Biochemist: An arginine in the target's first helix meets both chains of this antibody Fv. The target is an Actinomycetes TetR family transcriptional regulator C-terminal domain-containing protein.

Target: MYERRLIATLDTSPLLPALREILTHPARLDEFISDVGVPQGCLVGNTTAELVPQDTEATEIVARSYSRFTDIVTAALERAQATGEVTDKARPEAQAHMLLYLVQGLSLVSRTGIDRTAALAAIDTAVDGLRA

Starting binder: VH: QVQLQQSGPRLVRPSQTLSLTCAISGDSVSNDYYSWSWIRQSPSRGLEWLGRTNYGLGEGNDYAVSVKSRITVNPDTSRNQFTLQLNSVTPEDTALYYCARLGWGLFADDPDKLYWGQGTLVTVSS VL: QSALTQPASVSGSPGQSITISCTGTSSDIGSSIFVSWYQQHPDKAPKVLLYEVDERASGVSSRFSGSKSGNTASLTISGLQAEDQADYHCSSYARGSLPVFGGGTKLTVL

A model of the two together, with the target as the first chain:
Amino acid sequence: MYERRLIATLDTSPLLPALREILTHPARLDEFISDVGVPQGCLVGNTTAELVPQDTEATEIVARSYSRFTDIVTAALERAQATGEVTDKARPEAQAHMLLYLVQGLSLVSRTGIDRTAALAAIDTAVDGLRA
Amino acid sequence: QVQLQQSGPRLVRPSQTLSLTCAISGDSVSNDYYSWSWIRQSPSRGLEWLGRTNYGLGEGNDYAVSVKSRITVNPDTSRNQFTLQLNSVTPEDTALYYCARLGWGLFADDPDKLYWGQGTLVTVSS
Amino acid sequence: QSALTQPASVSGSPGQSITISCTGTSSDIGSSIFVSWYQQHPDKAPKVLLYEVDERASGVSSRFSGSKSGNTASLTISGLQAEDQADYHCSSYARGSLPVFGGGTKLTVL
């Protein structure tokens, strides 16, 4: 369900405005990871830091979720490179991993009183860096 | 269980400000997974989304173009509520006003995130 | 004016099938998965029937179905019953943008 929503949202031209909207709500990735079967009671935003060293099943679920996210984003970036919207100076898989790490970083620090202006500037920097 | 309880006047004179309040129980107005919205309904225009609070990282408040110059939606975290202010009302603003919790982004249309207030019929007349 | 176009009224007899259309732009309907349908009986708030174009909300009869072709979404009610007489609204939240509604359709069951 969540995976289908993400695929449909990124199946658009231009792509970059849709990516920006996803990045401005990093808590949405936590719901994506939950949809792929992380046990109830895990704080998905903190699952990697708290459970992964100690719980083999949680580790595998989180890894699959990250791979699913990056596969979907990679496919969208490949399409946008083909249309000339996104720069082809980097591999689309590397671009997708950069976005995953940004989303996870924003999710972790947003609960500690992150400067919203700085967060939006970082998002804009990342999105602008993708532009052809 | 989430509940939305509306309050405010039912009669407002033309040129005045319409002001409604939506009190939230079972959730927090600062919860940025949700869109805390005002929606109105009239026989001539049907349902009309008016605006929402913006607690996400997005830019500014989101307001419908038709009312953007006259509307303000404000959260109040200390009372766990949000308000609608619609300035300079005319009889065309007569409607049944709802507050609502909606999903956001990828969950914008998720029925499990949707809760309605009870509705407040506001009449704008002299 | 409503961003989405619905017929003002539609009618049918018990047991028949009817279809209500909802037409918008390519961004609001054509490429959007966020199309919903609401049922509203008099003096009640709207109730979600369908979301994600064709997914039924919990407890909604399989007589209600949705589809989309091009820039038009459709709600189909099969086996029409007297209690289906209501107002029906479509909406779109294309890409998490501002929600928009159709003008509504009054269904009369004859």
């Amino acid at each position: 369900m969540y995976e289908r929503r993400l695929i449909a949202t990124l199946d658009t031209s231009p792509l970059l405005p849709a990516l920006r909207e996803i990045l401005t709500h990093p808590a949405r990735l936590d719901e994506f990871i939950s949809d792929v079967g992380v046990p109830q009671g895990c704080l998905v935003g903190n699952t990697t830091a708290e459970l992964v060293p100690q719980d083999t099943e949680a580790t595998e679920i989180v890894a699959r979720s990250y791979s699913r996210f990056t596969d979907i984003v990679t496919a969208a970036l490949e399409r946008a490179q083909a249309t000339g919207e996104v720069t082809d100076k980097a591999r689309p898989e590397a671009q997708a991993h950069m976005l995953l790490y940004l989303v996870q970083g924003l999710s972790l620090v947003s609960r500690t009183g992150i400067d919203r202006t700085a967060a939006l500037a970082a998002i804009d920097t990342a999105v602008d860096g993708l532009r052809a | 269980q989430v509940q939305l309880q509306q309050s405010g006047p039912r009669l407002v004179r033309p040129s005045q400000t319409l002001s409604l309040t939506c009190a939230i129980s079972g959730d927090s107005v600062s919860n940025d997974y949700y869109s805390w919205s005002w929606i109105r309904q009239s026989p001539s225009r049907g349902l009309e989304w008016l605006g929402r609070t913006n607690y996400g990282l997005g830019e500014g408040n989101d307001y419908a173009v038709s009312v953007k110059s006259r509307i303000t939606v404000n959260p109040d975290t200390s009372r766990n509520q949000f308000t609608l202010q619609l300035n300079s009302v005319t009889p065309e603003d007569t409607a049944l006003y709802y507050c609502a919790r909606l999903g956001w982004g990828l969950f914008a249309d998720d029925p499990d995130k949707l809760y309605w207030g009870q509705g407040t019929l506001v009449t704008v007349s002299s | 004016q409503s961003a989405l176009t619905q017929p003002a009224s539609v009618s049918g007899s018990p047991g028949q099938s009817i279809t209500i259309s909802c037409t918008g732009t390519s961004s609001d309907i054509g490429s959007s998965i966020f199309v919903s349908w609401y049922q509203q009986h008099p003096d009640k708030a709207p109730k979600v029937l369908l979301y994600e174009v064709d997914e039924r909300a919990s407890g909604v009869s399989s007589r209600f179905s949705g589809s989309k072709s091009g820039n038009t979404a459709s709600l189909t009610i099969s086996g029409l019953q007297a209690e289906d007489q209501a107002d029906y609204h479509c909406s779109s939240y294309a890409r998490g943008s501002l929600p928009v509604f159709g003008g509504g359709t009054k269904l009369t069951v004859l």

Structural biologist: That is target Arg5, which forms salt bridges with HC Asp109 and LC Glu52. HC and LC mark the binder's heavy and light chains, each numbered sequentially. All structures and binding outcomes here are computed predictions, not measurements.

Biochemist: Does HC glycine 56 to valine, with HC leucine 114 to isoleucine, affect binding?

Structural biologist: It seems to: predicted binding improves, making this our reference, the design to beat. HC Gly56 grazes target His25 and Arg116, whereas valine grazes Arg116 and Leu120, perhaps adding some hydrophobic contact. HC position 114 makes no lasting contact either way, but neither mutation can take sole credit.

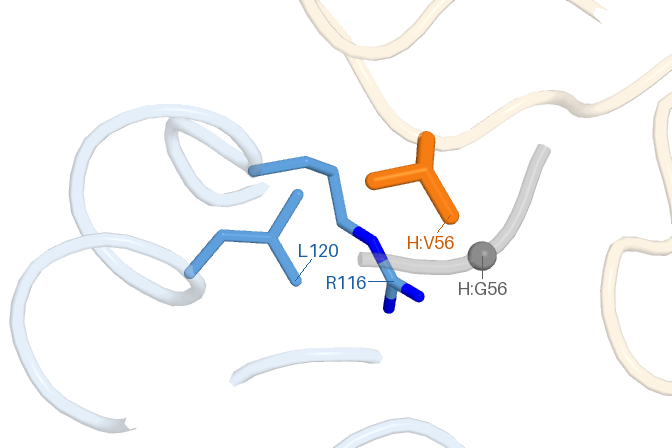
HC glycine 56 to valine, overlaid on the new pose near target Arg116 and Leu120, with old in gray, new in orange and target in blue. Dashes in these pictures mark polar contacts in a single prediction; a bond that most other predictions lack is treated as absent in the text.

Biochemist: Is HC tryptophan 104 to phenylalanine likely to reinforce the interaction?

Structural biologist: No, it is predicted to undermine it, so the reference stands. Both rings rest against target His25. LC Ser97 gains a hydrogen bond to target Glu21, but HC Lys113 loses its salt bridge to target Glu31, possibly a poor trade.

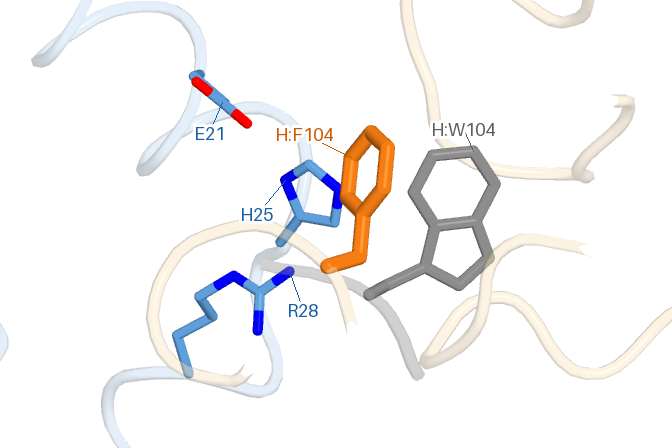
HC tryptophan 104 to phenylalanine, with target Glu21, His25 and Arg28.

Biochemist: Does HC serine 30 to threonine make a better binder?

Structural biologist: No, it is predicted worse. The serine has no consistent target contact, and the variant cannot be placed reliably, so contacts don't explain the loss.

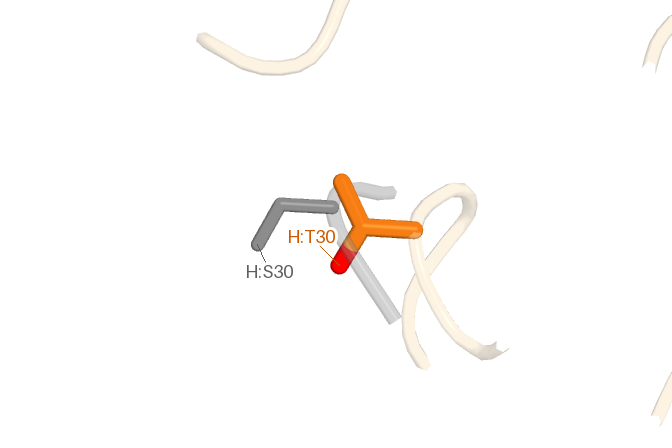
HC serine 30 to threonine, with no target residue nearby.

Biochemist: Would LC arginine 95 to serine help or hurt?

Structural biologist: Hurt, by the prediction. The arginine hydrogen-bonds to target Thr12 in the starting design but has no regular partner in the reference. With the variant's placement uncertain, the cause is unclear.

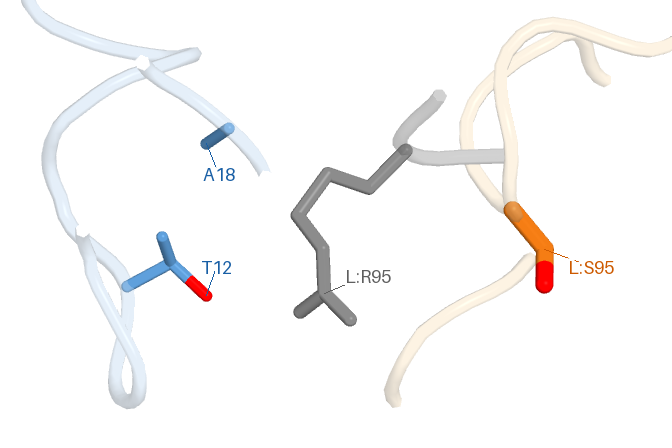
LC arginine 95 to serine, overlaid on the reference pose near target Thr12 and Ala18.

Biochemist: Does HC aspartate 32 to isoleucine, with HC tyrosine 33 to arginine, gain or lose affinity?

Structural biologist: It loses a great deal of predicted affinity. The aspartate pairs with target Arg116, and the tyrosine hydrogen-bonds to target Arg28 and Glu31. No dependable pose emerges, but removing an acid and adding a positive charge near two arginines could cause repulsion.

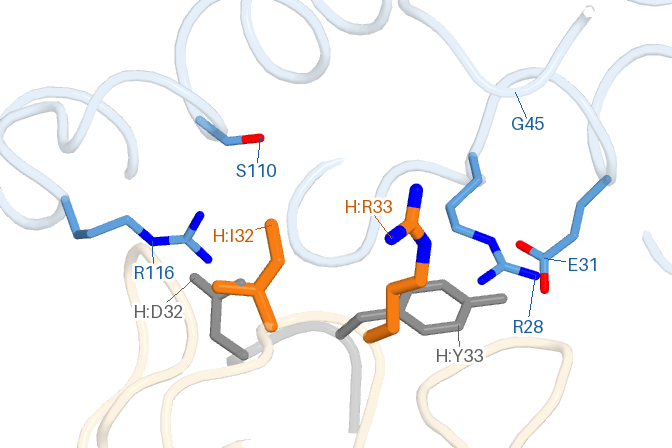
HC aspartate 32 to isoleucine and tyrosine 33 to arginine, overlaid near target Arg28, Glu31 and Arg116.

Biochemist: Is the effect of HC valine 56 to glutamine positive, negative or null?

Structural biologist: Negative for modelled affinity, so valine stays. Its light contact with target Arg116 and Leu120 may suit a compact hydrophobe better than a long polar side chain, though the variant's own contacts are uncertain.

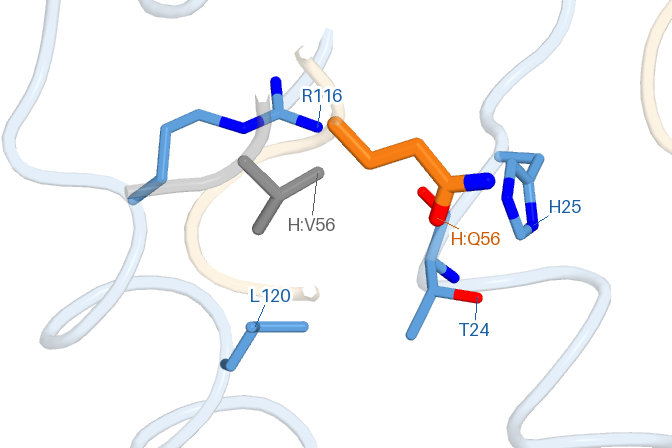
HC valine 56 to glutamine, overlaid near target His25, Arg116 and Leu120.

Biochemist: Tell me whether HC asparagine 54 to leucine, with HC tryptophan 104 to phenylalanine, affects binding.

Structural biologist: It seems to: computed binding improves, and both mutations enter the reference. Where the asparagine had no stable partner, leucine lies against target Arg116. The pose shifts, HC Val56 gains a backbone hydrogen bond to that arginine, and HC Phe104 stays on target His25. Since phenylalanine alone fares worse, the leucine probably drives the gain.

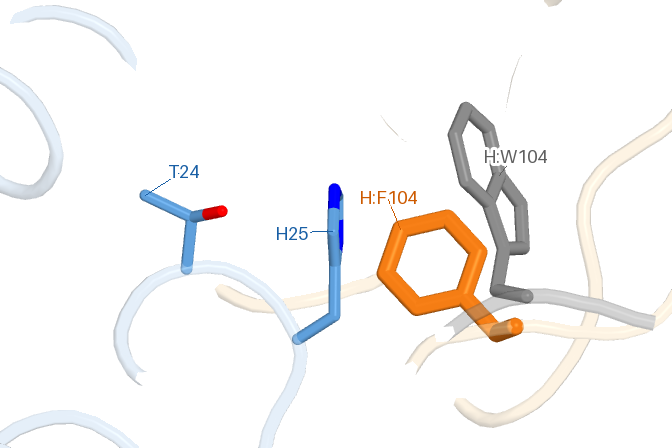
HC tryptophan 104 to phenylalanine, with target Thr24 and His25.

Biochemist: Is HC leucine 106 to phenylalanine likely to strengthen the interaction?

Structural biologist: No, it is expected to weaken it. Leucine nestles among target Tyr2, Leu6, Thr9 and Ile22. The ring keeps the backbone hydrogen bond to target Arg5 and packs against it, but leaves Thr9. HC Tyr33 also loses its hydrogen bond to target Glu31, suggesting that the bulk disturbs the wider fit.

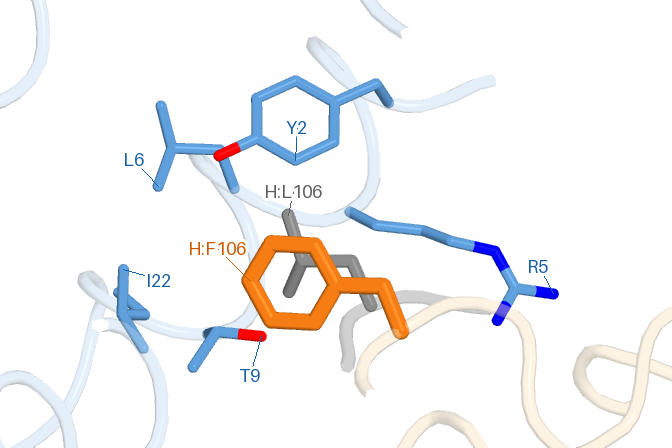
HC leucine 106 to phenylalanine, among target Tyr2, Arg5, Leu6, Thr9 and Ile22.

Biochemist: Is the binder better with HC tyrosine 33 to methionine and HC leucine 106 to tyrosine?

Structural biologist: No, predicted far worse, with no trustworthy pose. Methionine cannot reproduce the tyrosine's hydrogen bond to target Glu31, and a large polar ring may crowd the leucine's niche. This step doesn't separate the two effects.

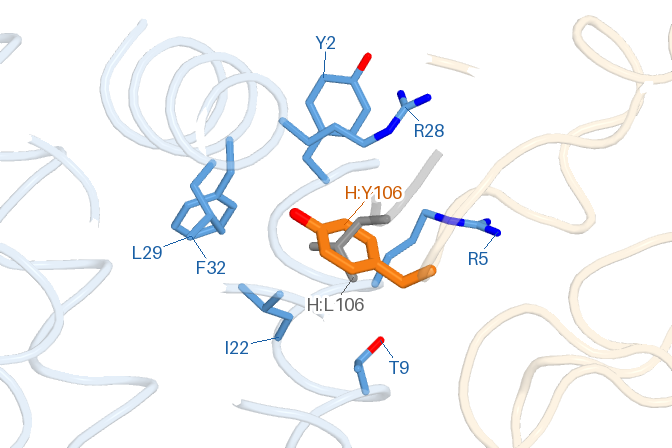
HC leucine 106 to tyrosine, with target Tyr2, Arg5, Thr9 and Ile22.

Biochemist: Would HC valine 29 to isoleucine help or hurt?

Structural biologist: It is predicted to help, and becomes the reference. Neither side chain engages the target steadily, so the effect may come through the loop's shape. HC Asp32 gains a salt bridge to target Arg28, and HC Tyr33 moves its hydrogen bond from target Glu31 to Asp30. Target Arg116 loses contact with HC Leu54 but no longer sits near the like charge of HC Arg52.

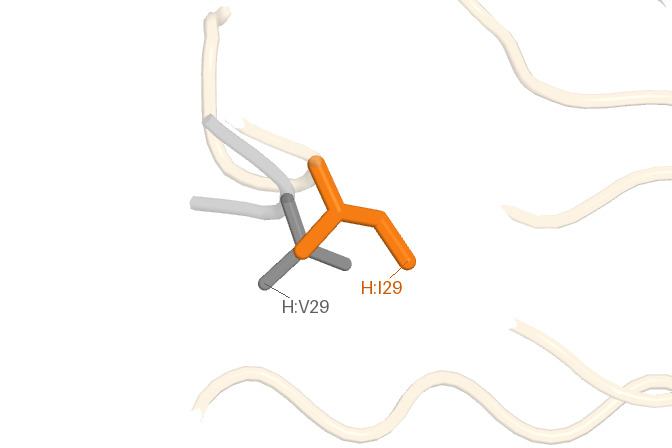
HC valine 29 to isoleucine, with no target residue nearby.

Biochemist: Does affinity rise or fall with HC tyrosine 33 to lysine and HC valine 56 to glycine?

Structural biologist: Predicted affinity falls sharply. Tyrosine spans target Arg28, Asp30 and Glu31, while lysine only brushes Glu31. Glycine keeps the backbone hydrogen bond to target Arg116 but gives up valine's packing against Pro26, and the HC Asp32 salt bridge goes too. Lost packing at either position could contribute.

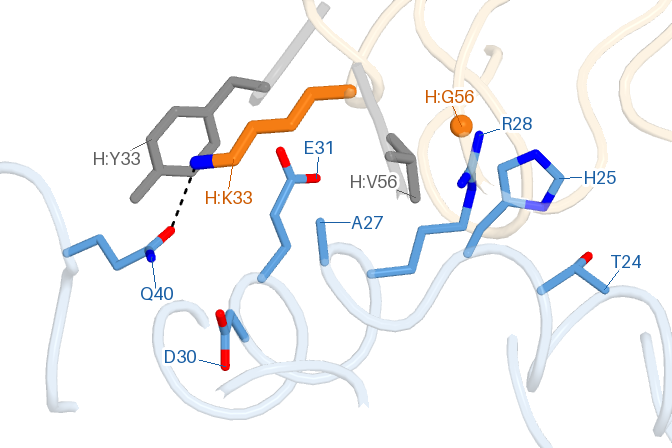
HC tyrosine 33 to lysine and valine 56 to glycine, with target His25, Arg28, Asp30 and Glu31.

Biochemist: What is the effect of HC aspartate 32 to tyrosine, with LC phenylalanine 34 to leucine?

Structural biologist: Strongly negative for computed affinity. Tyrosine exchanges the salt bridge with target Arg28 for packing against Ala27, Leu43 and Arg111. LC Phe34 lies against target Arg5, which leucine hardly reaches. Both arginines lose a partner, and the new packing apparently cannot compensate.

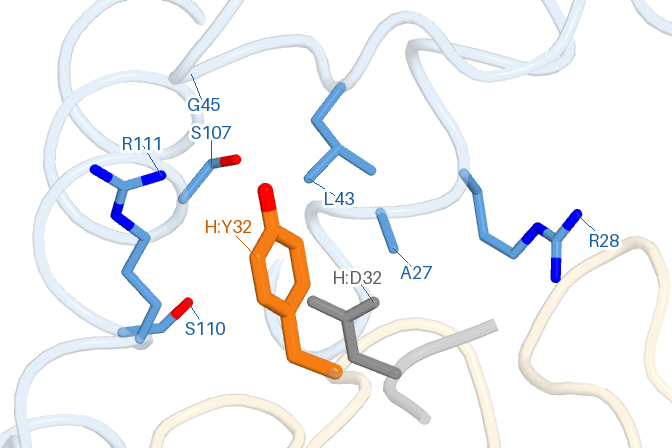
HC aspartate 32 to tyrosine, with target Ala27, Arg28, Leu43 and Arg111.

Biochemist: Does HC tyrosine 33 to lysine, with HC glycine 105 to proline, affect binding?

Structural biologist: It seems to: modelled binding weakens greatly. Lysine retains target Arg28 but loses Asp30 and Glu31, despite their complementary charge. Proline loses glycine's faint contact with target His25, and the pose shifts. The missing ring, a stiffer loop or both may be responsible.

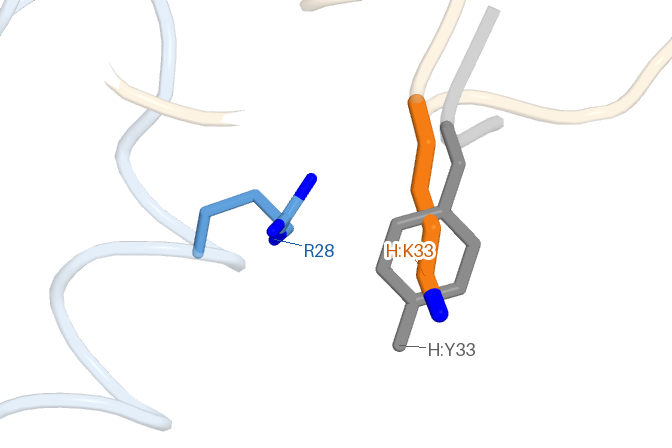
HC tyrosine 33 to lysine, overlaid on the new pose beside target Arg28.

Biochemist: Is the interaction likely to be reinforced by HC leucine 106 to glycine?

Structural biologist: No, the prediction has it badly undermined. Glycine has no side chain to replace leucine's packing against target Tyr2, Arg5, Leu6 and Thr9. The variant's pose is uncertain, but this single mutation suggests the leucine is an anchor.

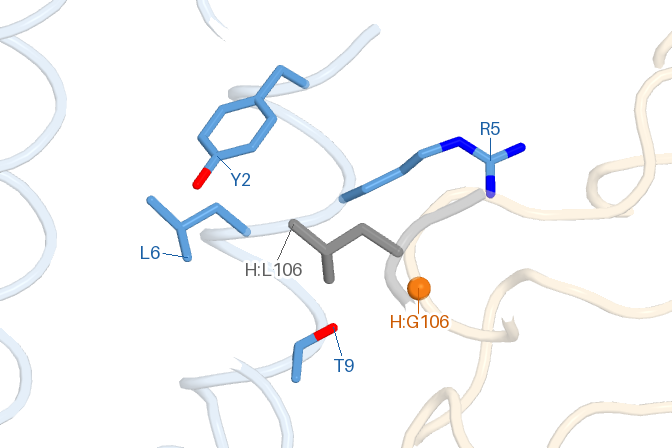
HC leucine 106 to glycine, overlaid among target Tyr2, Arg5, Leu6 and Thr9.

Biochemist: Does LC phenylalanine 34 to aspartate, with LC glutamate 52 to aspartate, give a better binder?

Structural biologist: No, predicted much worse, without a reliable placement. In the reference, both residues lie against target Arg5, and the glutamate forms salt bridges with Arg4 and Arg5. Extra negative charge may not make up for a lost ring and a shorter reach.

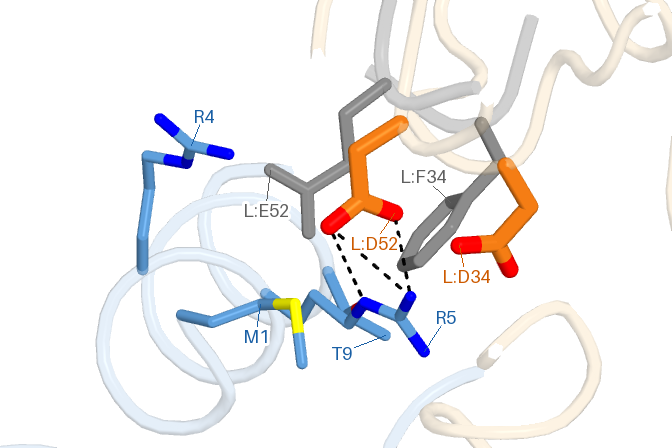
LC phenylalanine 34 to aspartate and glutamate 52 to aspartate, with target Arg4 and Arg5.

Biochemist: Which design comes out best overall?

Structural biologist: The one carrying HC Ile29, Leu54, Val56, Phe104 and Ile114, with LC unchanged. It is predicted to bind far better than the start, through a confidently modelled interface.

Final binder: VH: QVQLQQSGPRLVRPSQTLSLTCAISGDSISNDYYSWSWIRQSPSRGLEWLGRTLYVLGEGNDYAVSVKSRITVNPDTSRNQFTLQLNSVTPEDTALYYCARLGFGLFADDPDKIYWGQGTLVTVSS VL: QSALTQPASVSGSPGQSITISCTGTSSDIGSSIFVSWYQQHPDKAPKVLLYEVDERASGVSSRFSGSKSGNTASLTISGLQAEDQADYHCSSYARGSLPVFGGGTKLTVL

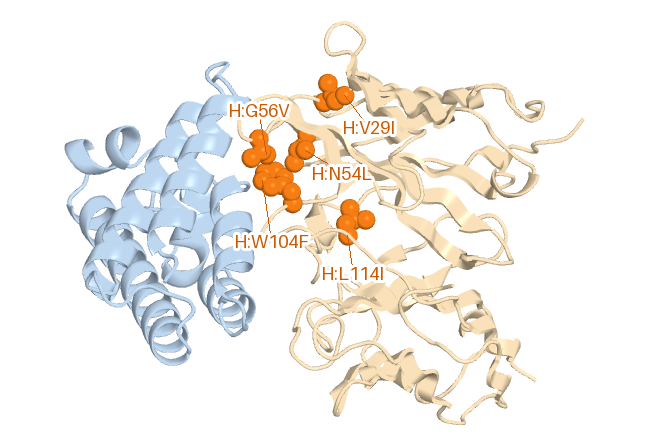
The final complex, with target pale blue, binder pale orange and mutated side chains as orange spheres.

Biochemist: So what does this target want from a binder?

Structural biologist: At the target's first helix, the predictions favor a medium aliphatic side chain, HC Leu106, with the acids HC Asp109 and LC Glu52 and the ring of LC Phe34 around target Arg5. Across target Arg28 to Glu31, they favor an acid at HC position 32 and a hydrogen-bonding aromatic at 33. Near target His25 and Pro26, hydrophobic HC Phe104, Val56 and Leu57 provide packing, while HC Leu54 and Ile29 may help set the pose.

They disfavor glycine or aromatics at HC position 106 and glutamine at 56. Replacing HC Asp32, HC Tyr33, LC Phe34 or LC Glu52 also looks risky, though that evidence comes only from paired mutations. Even on this charged surface, swapping a well-packed ring for a charge appears to be a poor bargain.